A minibinder against a bacterial thioesterase

The starting design was a helical minibinder of 94 residues, modelled with its fourth and fifth helices lying against a bacterial thioesterase.

Target: MSSPQLPLASGLEATFEKVVPFEWTIAHYNPSLPAILSTPSMIAMMEIAAARAVECALPEGMMTLGTRIEIDHLKSCPQGSTVTAWARLDKIDGRFLYFEVEARHGNVVLGRGRVGRAIVDTKRFIKASGA

Starting design: GILERLAKYEIGDKELNEEAYKELLELAKKEGVDDEGEDLDKTMLEIFEAAKEIKNESIRNQAFTFILFEVYDLSKEYGVDFSDFDKEFYEYNF

This is the structural model for those sequences.
């Protein structure tokens, strides 16, 4: 039986840090727009941090999938900015996990809120979904 | 049996775990789930069907969590193909 390295418990946290590439800016979708971090990309960073926060608390072969997004995008930053997303597991409702999340550029909060993710068996989910 | 194995899954709130196990066990027994059967795919599907009858959403979700982890463990331990269970579980939940 595969055992996780950590218990699955509130307080688990992680970060994900990235220098904003062109592909994560709104200019990638529309060249007439400035090269600033897009909301979907900021949220993706937060989701990555949330998935990392629980990675070592799940058995090998299990993962999480996003189910809920409640985010305020408060400030912009340009391509080339270093952005750090942070996530902390706050609530466990069976297989549904709820995280507090925040993205920052230095001391500036770019966005914050909550995301929900669900635990799945990776291979079984993929097979059942027809992928 | 399979029902007794479900008591080992402690994820999140201790009180919720105890309530979910109790309700799932009662419903599975009421529905006549064959805890001693050789067809683990069928057994886990029957346990899932019983769990759907749990009225409280948080308790039902916790029971589904026990079932998810048990199918994972049984698949690793015995190599069972849970095709019927997987189809119903993932169609219902996703």
């Amino acid at each position: 039986m595969s055992s996780p390295q950590l218990p699955l418990a509130s307080g688990l946290e992680a970060t994900f840090e990235k220098v904003v590439p062109f592909e994560w800016t709104i200019a990638h979708y529309n060249p007439s727009l400035p090269a600033i971090l897009s909301t979907p990309s900021m949220i993706a960073m937060m989701e990555i941090a949330a998935a990392r926060a629980v990675e070592c608390a799940l058995p090998e072969g299990m993962m999480t999938l996003g189910t809920r997004i409640e985010i305020d995008h408060l400030k912009s930053c340009p391509q080339g900015s270093t952005v750090t997303a942070w996530a902390r597991l706050d609530k466990i409702d069976g297989r549904f996990l709820y995280f507090e999340v925040e993205a920052r550029h230095g001391n500036v909060v770019l966005g914050r809120g909550r995301v929900g993710r669900a635990i799945v068996d990776t291979k079984r989910f993929i097979k059942a979904s027809g992928a | 049996g399979i029902l007794e194995r479900l008591a080992k899954y402690e994820i999140g709130d201790k009180e919720l775990n105890e309530e979910a196990y109790k309700e799932l066990l009662e419903l599975a027994k009421k529905e006549g789930v064959d805890d001693e059967g050789e067809d683990l795919d069928k057994t886990m599907l029957e346990i899932f069907e019983a769990a759907k009858e749990i009225k409280n959403e948080s308790i039902r979700n916790q029971a589904f969590t026990f079932i998810l982890f048990e199918v994972y463990d049984l698949s690793k331990e015995y190599g069972v193909d849970f095709s019927d269970f997987d189809k119903e579980f993932y169609e219902y939940n996703f």

Every structure and outcome here was computed, so the binding effects are predictions that experiments might not bear out.

The binder's fourth helix ran from the target's G94, R95 and F96, past I119, to the loop around P59. Its fifth helix and neighbouring loops met the target helix carrying R124, F125 and A128. The target's R124 was especially well surrounded, touched by the binder's V71, F82 and Y90, hydrogen-bonded to S75 and salt-bridged to D86. This design was the running best at the outset.

The first mutant carried the swaps F82M and Y90F, and the predicted call was worse. The binder's F82 had rested against the target's R124, and Y90 against R124, F125 and A128. Methionine gave up a flat ring and phenylalanine a hydroxyl, either of which might have mattered, but the mutant could not be placed reliably on the target.

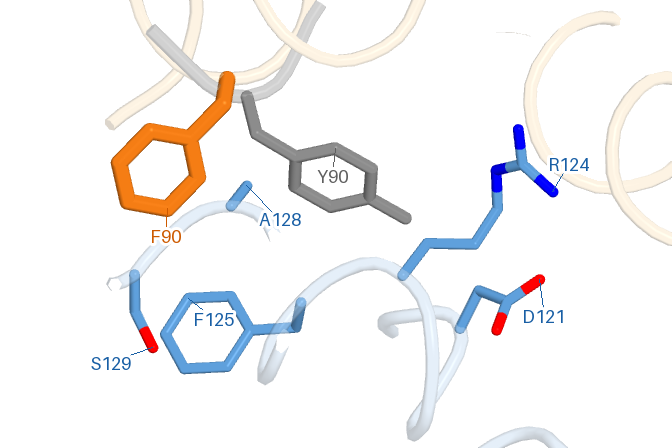
Y90F near the target's R124, F125 and A128, with the old side chain gray, the new one orange and target residues blue. These views use one predicted model apiece and draw its polar contacts as dashes; the discussion ignores those that don't recur across predictions.

Per the model, L68F with Y90Q probably impaired recognition of the target severely. The binder's L68 had leaned on the target's I119, where a rigid ring may have been awkward, and glutamine removed the aromatic face that Y90 offered to F125. With no trustworthy pose, both explanations remained guesses.

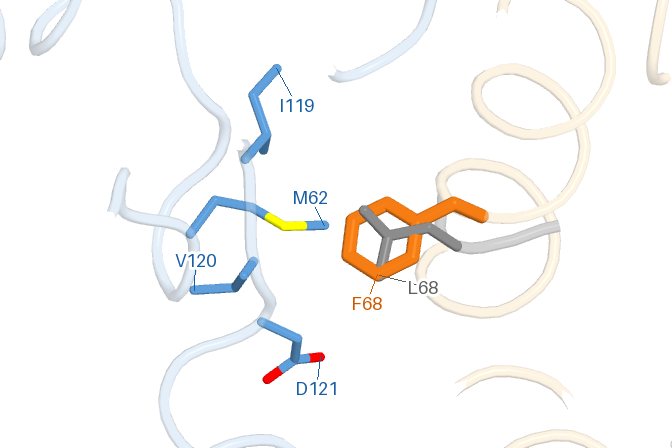
L68F beside the target's M62, I119, V120 and D121.

Edited by L16V, E77I and D86E, the binder was expected to bind much less strongly. Only D86 had been in steady contact, through its salt bridge to the target's R124. Glutamate keeps the charge but holds it one carbon farther out, which could spoil that geometry. The binding mode was uncertain, and the other swaps might have disturbed the binder itself.

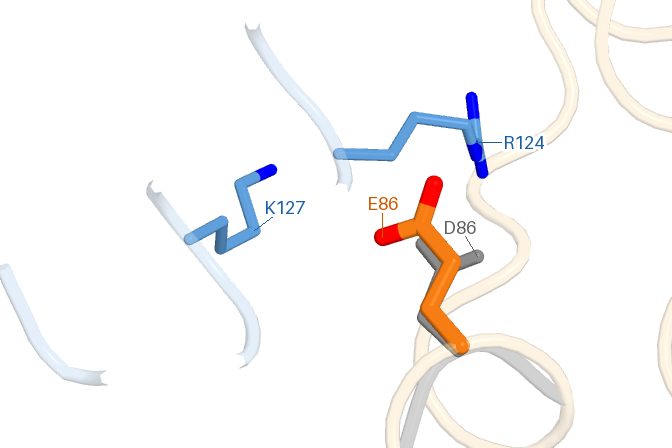
D86E, laid onto the earlier design's pose, near the target's R124 and K127.

As a result of D73V and Y90N, much predicted affinity was lost. The binder's D73 had only grazed the target's M1, so suspicion fell more on asparagine, which is too short and polar to cover the target's helix as tyrosine had. Again there was no dependable complex to inspect.

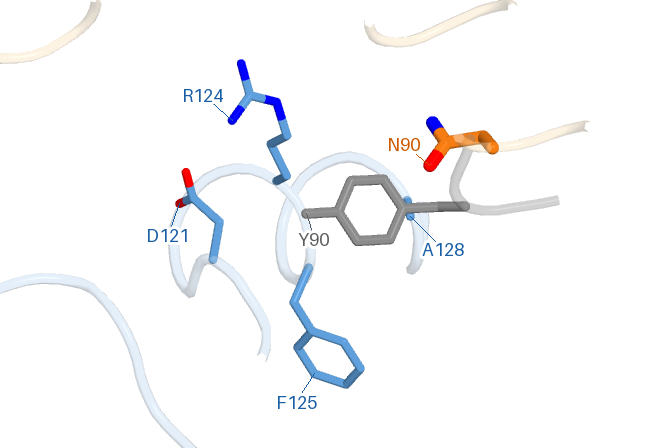
Y90N beside the target's D121, R124, F125 and A128.

L68A with Y90W was, on this target, a probable large impairment. Alanine would hardly reach the target's I119 as leucine had, and tryptophan, though aromatic, might not fit the space tyrosine occupied. The model found no convincing arrangement for the two proteins.

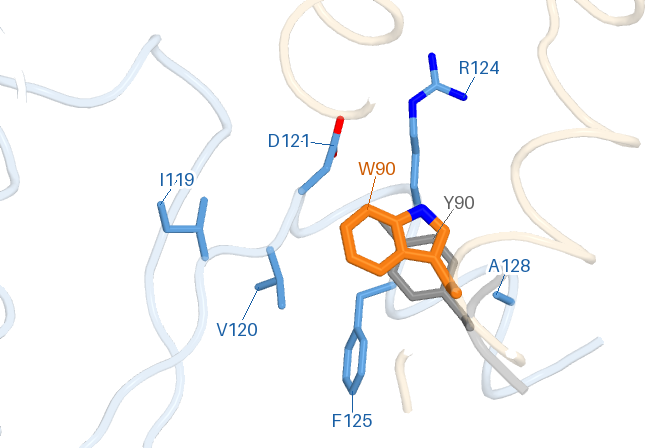
Y90W among the target's I119, V120, D121, R124, F125 and A128.

For N61R, Y72P and N93Y, the computed call was worse. The binder's N61 had touched the target's F96, Y72 had lain along P59, E60 and M62, and N93 had hydrogen-bonded to R95. All of these were put at risk, and a proline in mid-helix would be expected to distort the backbone too. The new pose was too uncertain to tell which mattered.

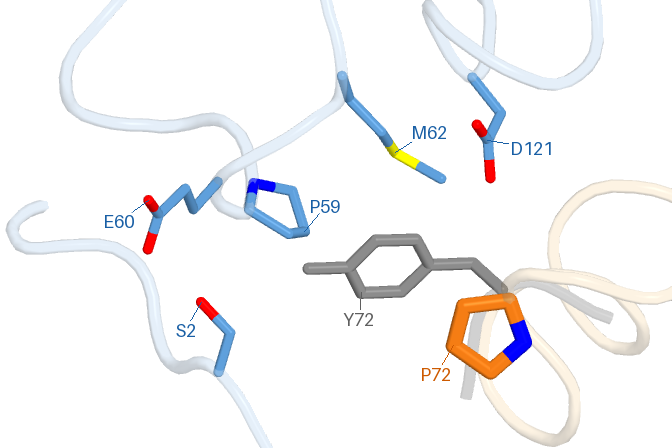
Y72P, laid onto the earlier design's pose, near the target's P59, E60 and M62.

According to the model, Q62N with D86E probably did serious harm to recognition. Shortening the binder's Q62 may have cost its hydrogen bond to the backbone of the target's G94. No reliable pose emerged, but D86E had now appeared in two much weaker mutants, which suggested that length mattered opposite the target's R124. The starting design remained the running best.

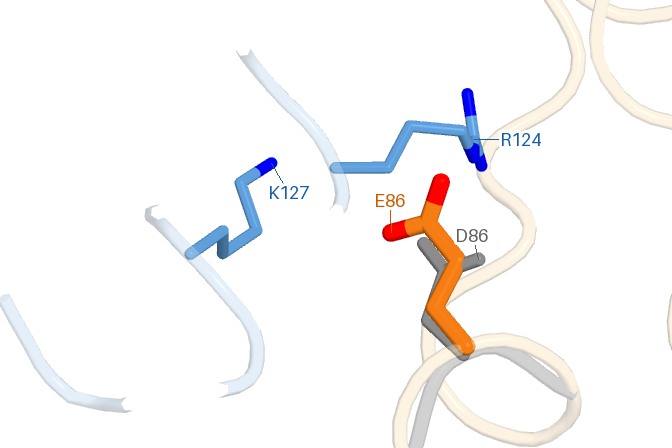
D86E, superposed on the earlier design's pose, with the target's R124 and K127.

Given Q62F, F66L and F69Y, the binder was predicted to bind far more strongly. Its position 62 traded the hydrogen bond for a ring lying across the target's I92, D93 and G94. Glycine leaves the backbone exposed, which plausibly suits a flat side chain. The binder's Y69 kept the target's P59 and M62 but let go of I119, while position 66 had no steady contact before or after. Nearby, the binder's N61 gained a hydrogen bond to the target's D93, and Y72 moved its backbone partner from the target's E60 to G61. The credit could not be divided, and all three swaps went into the running best.

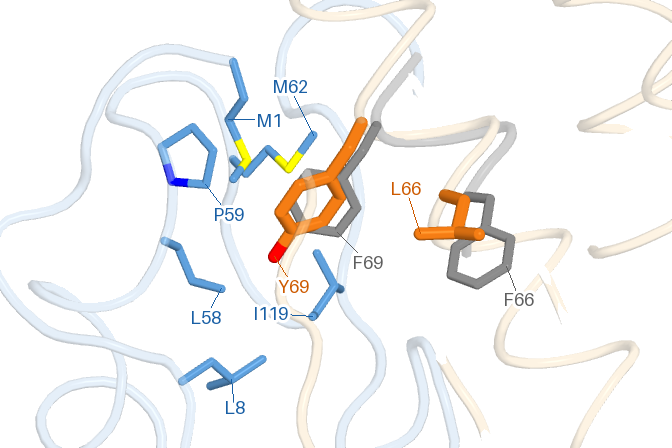
F69Y and F66L, with the target's L58, P59, M62 and I119.

With Y72S and S83D, further predicted affinity was gained. The binder's Y72 had covered the target's P59, G61 and M62, whereas the small serine hydrogen-bonded to D121. S83 had only brushed the target's K127, and aspartate formed a salt bridge with it. The binder's K76 also found the backbone of the target's E60, though L68 loosened from I119. Well-matched polar pairs apparently made up for the lost packing, and both swaps were carried forward in the new running best.

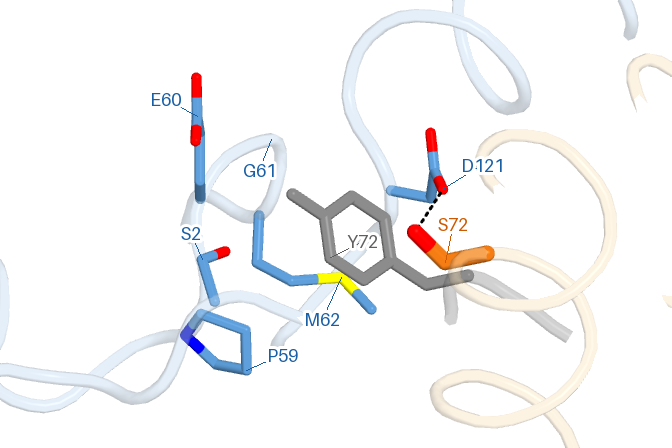
Y72S near the target's P59, E60, G61, M62 and D121.

Y90N with F94I was a probable impairment against that design. The binder's Y90 had covered the target's F125 and A128, but asparagine scarcely reached A128. F94 had sat on the target's V120 and F125, and isoleucine held no steady contact. Removing both rings uncovered this hydrophobic patch, the likely reason for the decline.

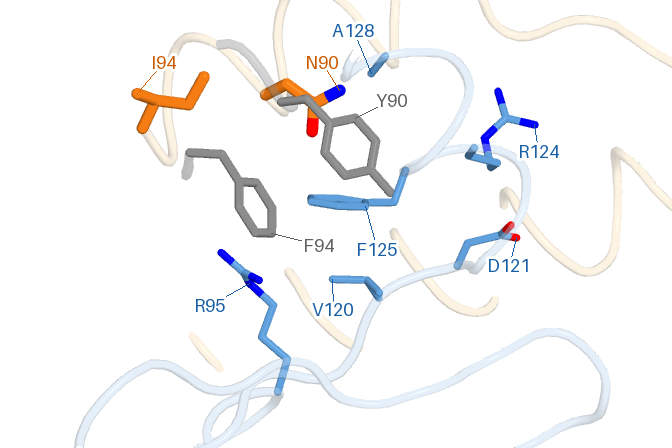
Y90N and F94I beside the target's V120, R124, F125 and A128.

On N17D, E36D and T43I, the model's call was worse. None of these binder positions touched the target steadily in either form. The binder's Y90 even picked up contacts with the target's V120 and D121, so the interface did not explain the result.

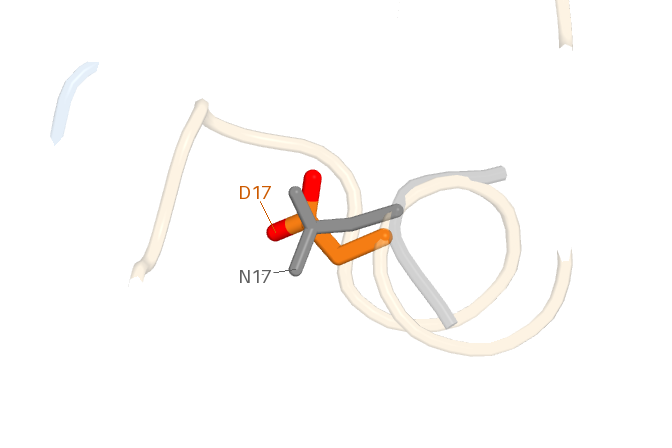
N17D, with no target residue close enough to be drawn.

In the prediction, F62L with S72A probably weakened recognition. Leucine at binder position 62 kept the target's G94 but lost D93, and alanine could not make the hydrogen bond from S72 to the target's D121. The link from the binder's K76 to the target's E60 went too. Each swap thus undid a contact that had arrived with an earlier gain.

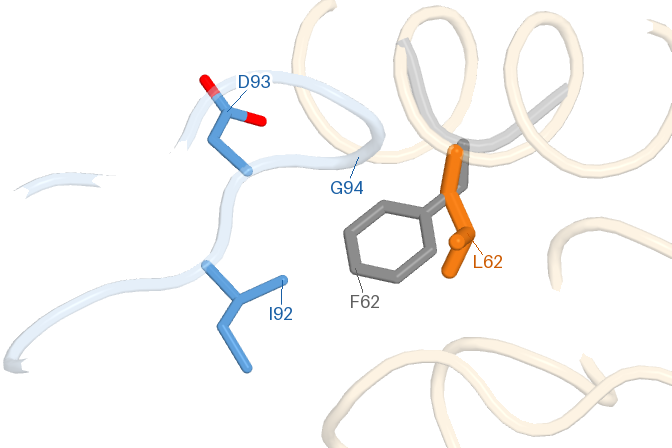
F62L against the target's I92, D93 and G94.

With K8E, F62S and D73E, the binder was expected to hold the target much less tightly. Serine only skimmed the target's G94, where the ring had covered both D93 and G94, and the binder's S58 lost its hydrogen bond to that aspartate. E8 largely withdrew from the target's M1, which K8 had touched, while E73 stayed against it as D73 had. The missing ring seemed the likeliest cause, though it was not tested alone.

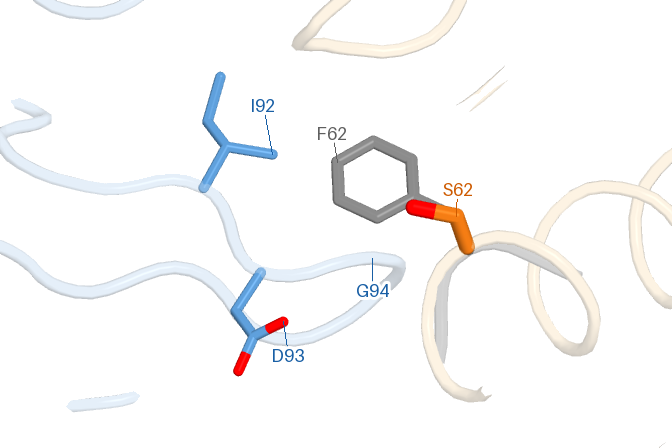
F62S against the target's I92, D93 and G94.

As a result of L68Q, Y69W and Y90H, modelled affinity fell sharply. The binder's L68 had made only glancing contacts, and glutamine hydrogen-bonded to the backbone of the target's I119. W69 added the target's I119 to P59 and M62, and H90 added S129 to F125 and A128. The binder's I11 slipped off the target's G94, but the contacts hardly explained so large a drop. Burying more polar groups at 68 and 90 may have carried a cost.

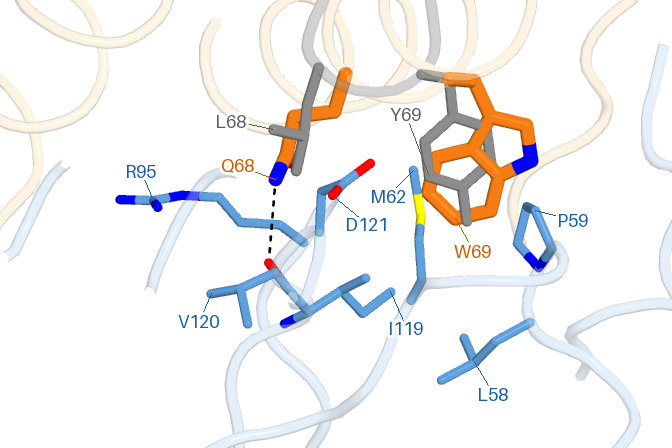
Y69W and L68Q near the target's P59, M62, I119 and V120.

K8N, F62N and L66F together amounted to a probable impairment. The binder's position 8 lost the target's M1, and asparagine at 62 kept only a slight touch on the target's G94. Restoring phenylalanine at 66 made no steady contact. Like leucine and serine, asparagine covered less than F62 had, consistent with a need for a broad side chain there.

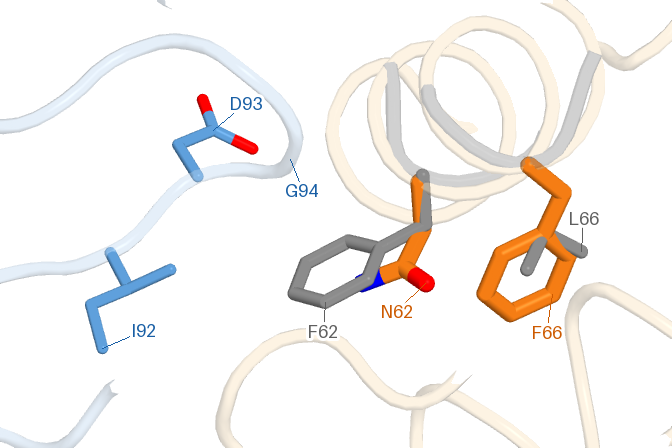
F62N and L66F, with the target's I92, D93 and G94.

For T65Q with Y69L, the predicted call was far worse. The binder's T65 had nestled against the target's G94 and R95 and hydrogen-bonded to the R95 backbone. Glutamine kept the packing and reached I119, but lost the bond. Leucine at 69 left the target's P59 and M62 for M1. The fourth helix had probably lost both a short polar anchor and an aromatic support.

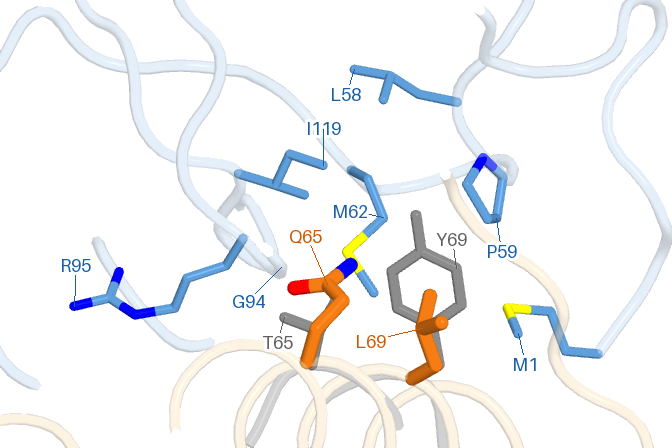
T65Q and Y69L near the target's M1, P59, M62, G94, R95 and I119.

Per the model, N61H with F94M probably impaired recognition badly. Histidine preserved the asparagine's hydrogen bond to the target's D93 and its packing on D93 and F96. Methionine kept the target's F125 but lost V120, and the binder's N93 no longer hydrogen-bonded to the target's R95. That pointed toward the binder's tail, although these modest changes only partly accounted for the size of the loss.

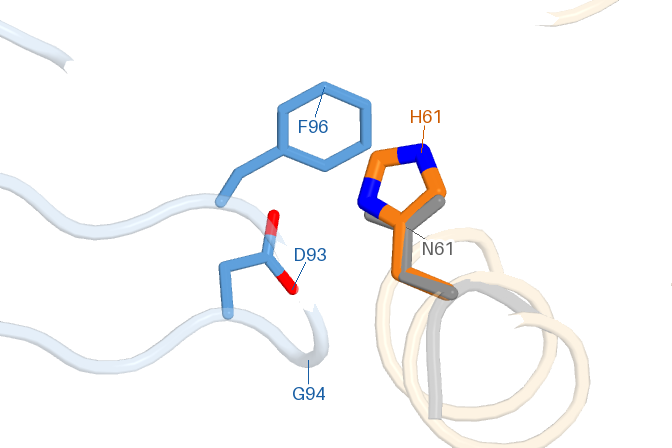
N61H beside the target's D93, G94 and F96.

Edited by I11L, T65E and V71D, the binder was predicted to bind far less strongly. Leucine lost the contact I11 had with the target's G94. Glutamate at 65 still lay on the target's G94 and R95 but, like glutamine, lacked the backbone hydrogen bond. Aspartate at 71 fell away from the target's R124 despite the complementary charge, suggesting that valine's job had been nonpolar packing against the arginine. The binder's F94 also parted from the target's F125.

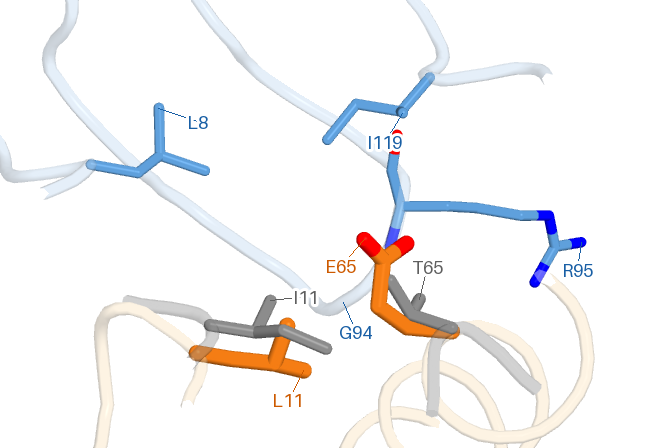
T65E and I11L near the target's L8, G94, R95 and I119.

With V71L and D73E, predicted affinity was lost. Leucine still touched the target's R124, and glutamate added a backbone hydrogen bond to the existing contact with the target's M1. Farther off, however, packing disappeared between the binder's I11, N93 and F94 and the target's G94, R95 and V120, respectively. The longer side chains may have nudged the binder out of register.

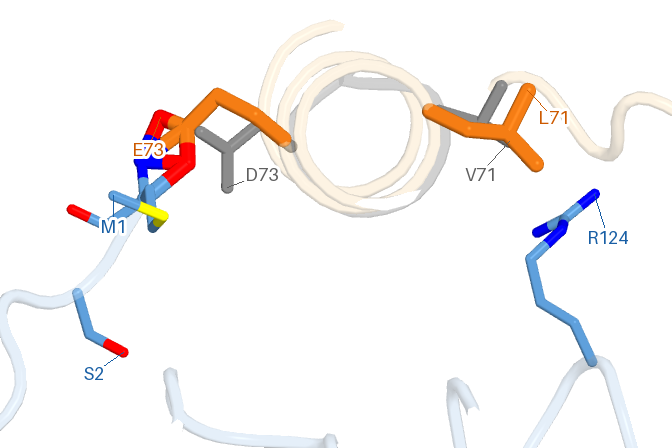
D73E and V71L near the target's M1, S2 and R124.

The best design overall therefore carried Q62F, F66L, F69Y, Y72S and S83D. It was predicted to bind far better than the start, with a confidently modelled interface.

Final design: GILERLAKYEIGDKELNEEAYKELLELAKKEGVDDEGEDLDKTMLEIFEAAKEIKNESIRNFAFTLILYEVSDLSKEYGVDFDDFDKEFYEYNF

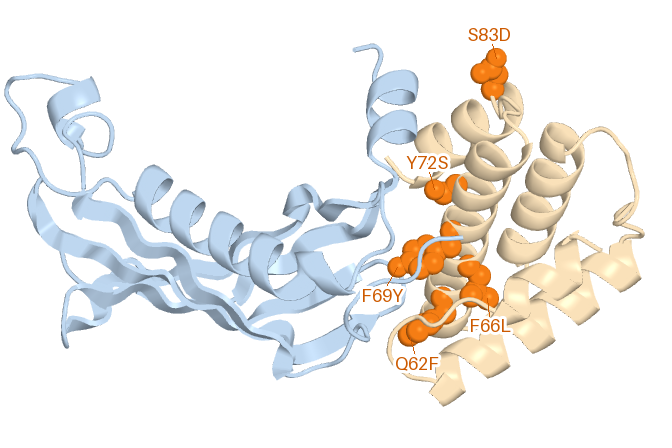
The whole final complex, with the target pale blue, the binder pale orange and the side chains that differ from the start as orange spheres.

Since swaps always came in groups, the preferences at single positions are inferences. The predictions favored aromatic side chains at four binder positions: F62 over the target's D93 and G94, Y69 on P59 and M62, Y90 on F125 and A128, and F94 on V120 and F125. Between these they favored short polar partners, with the binder's N61 at the target's D93, T65 at the R95 backbone and S72 at D121. The target's basic residues were best met by aspartates, the binder's D83 for K127 and D86 for R124, with V71 and F82 flanking that arginine.

The predictions disfavored mutants that replaced those rings, even with other aromatics at 90, lengthened the side chains at 65, 71 or 86, or put a charge at 71 or a proline in the fourth helix. Additional contacts alone did not bring better predicted binding, and the designs that fared best had rings on the target's nonpolar surfaces and polar groups just long enough to reach their partners.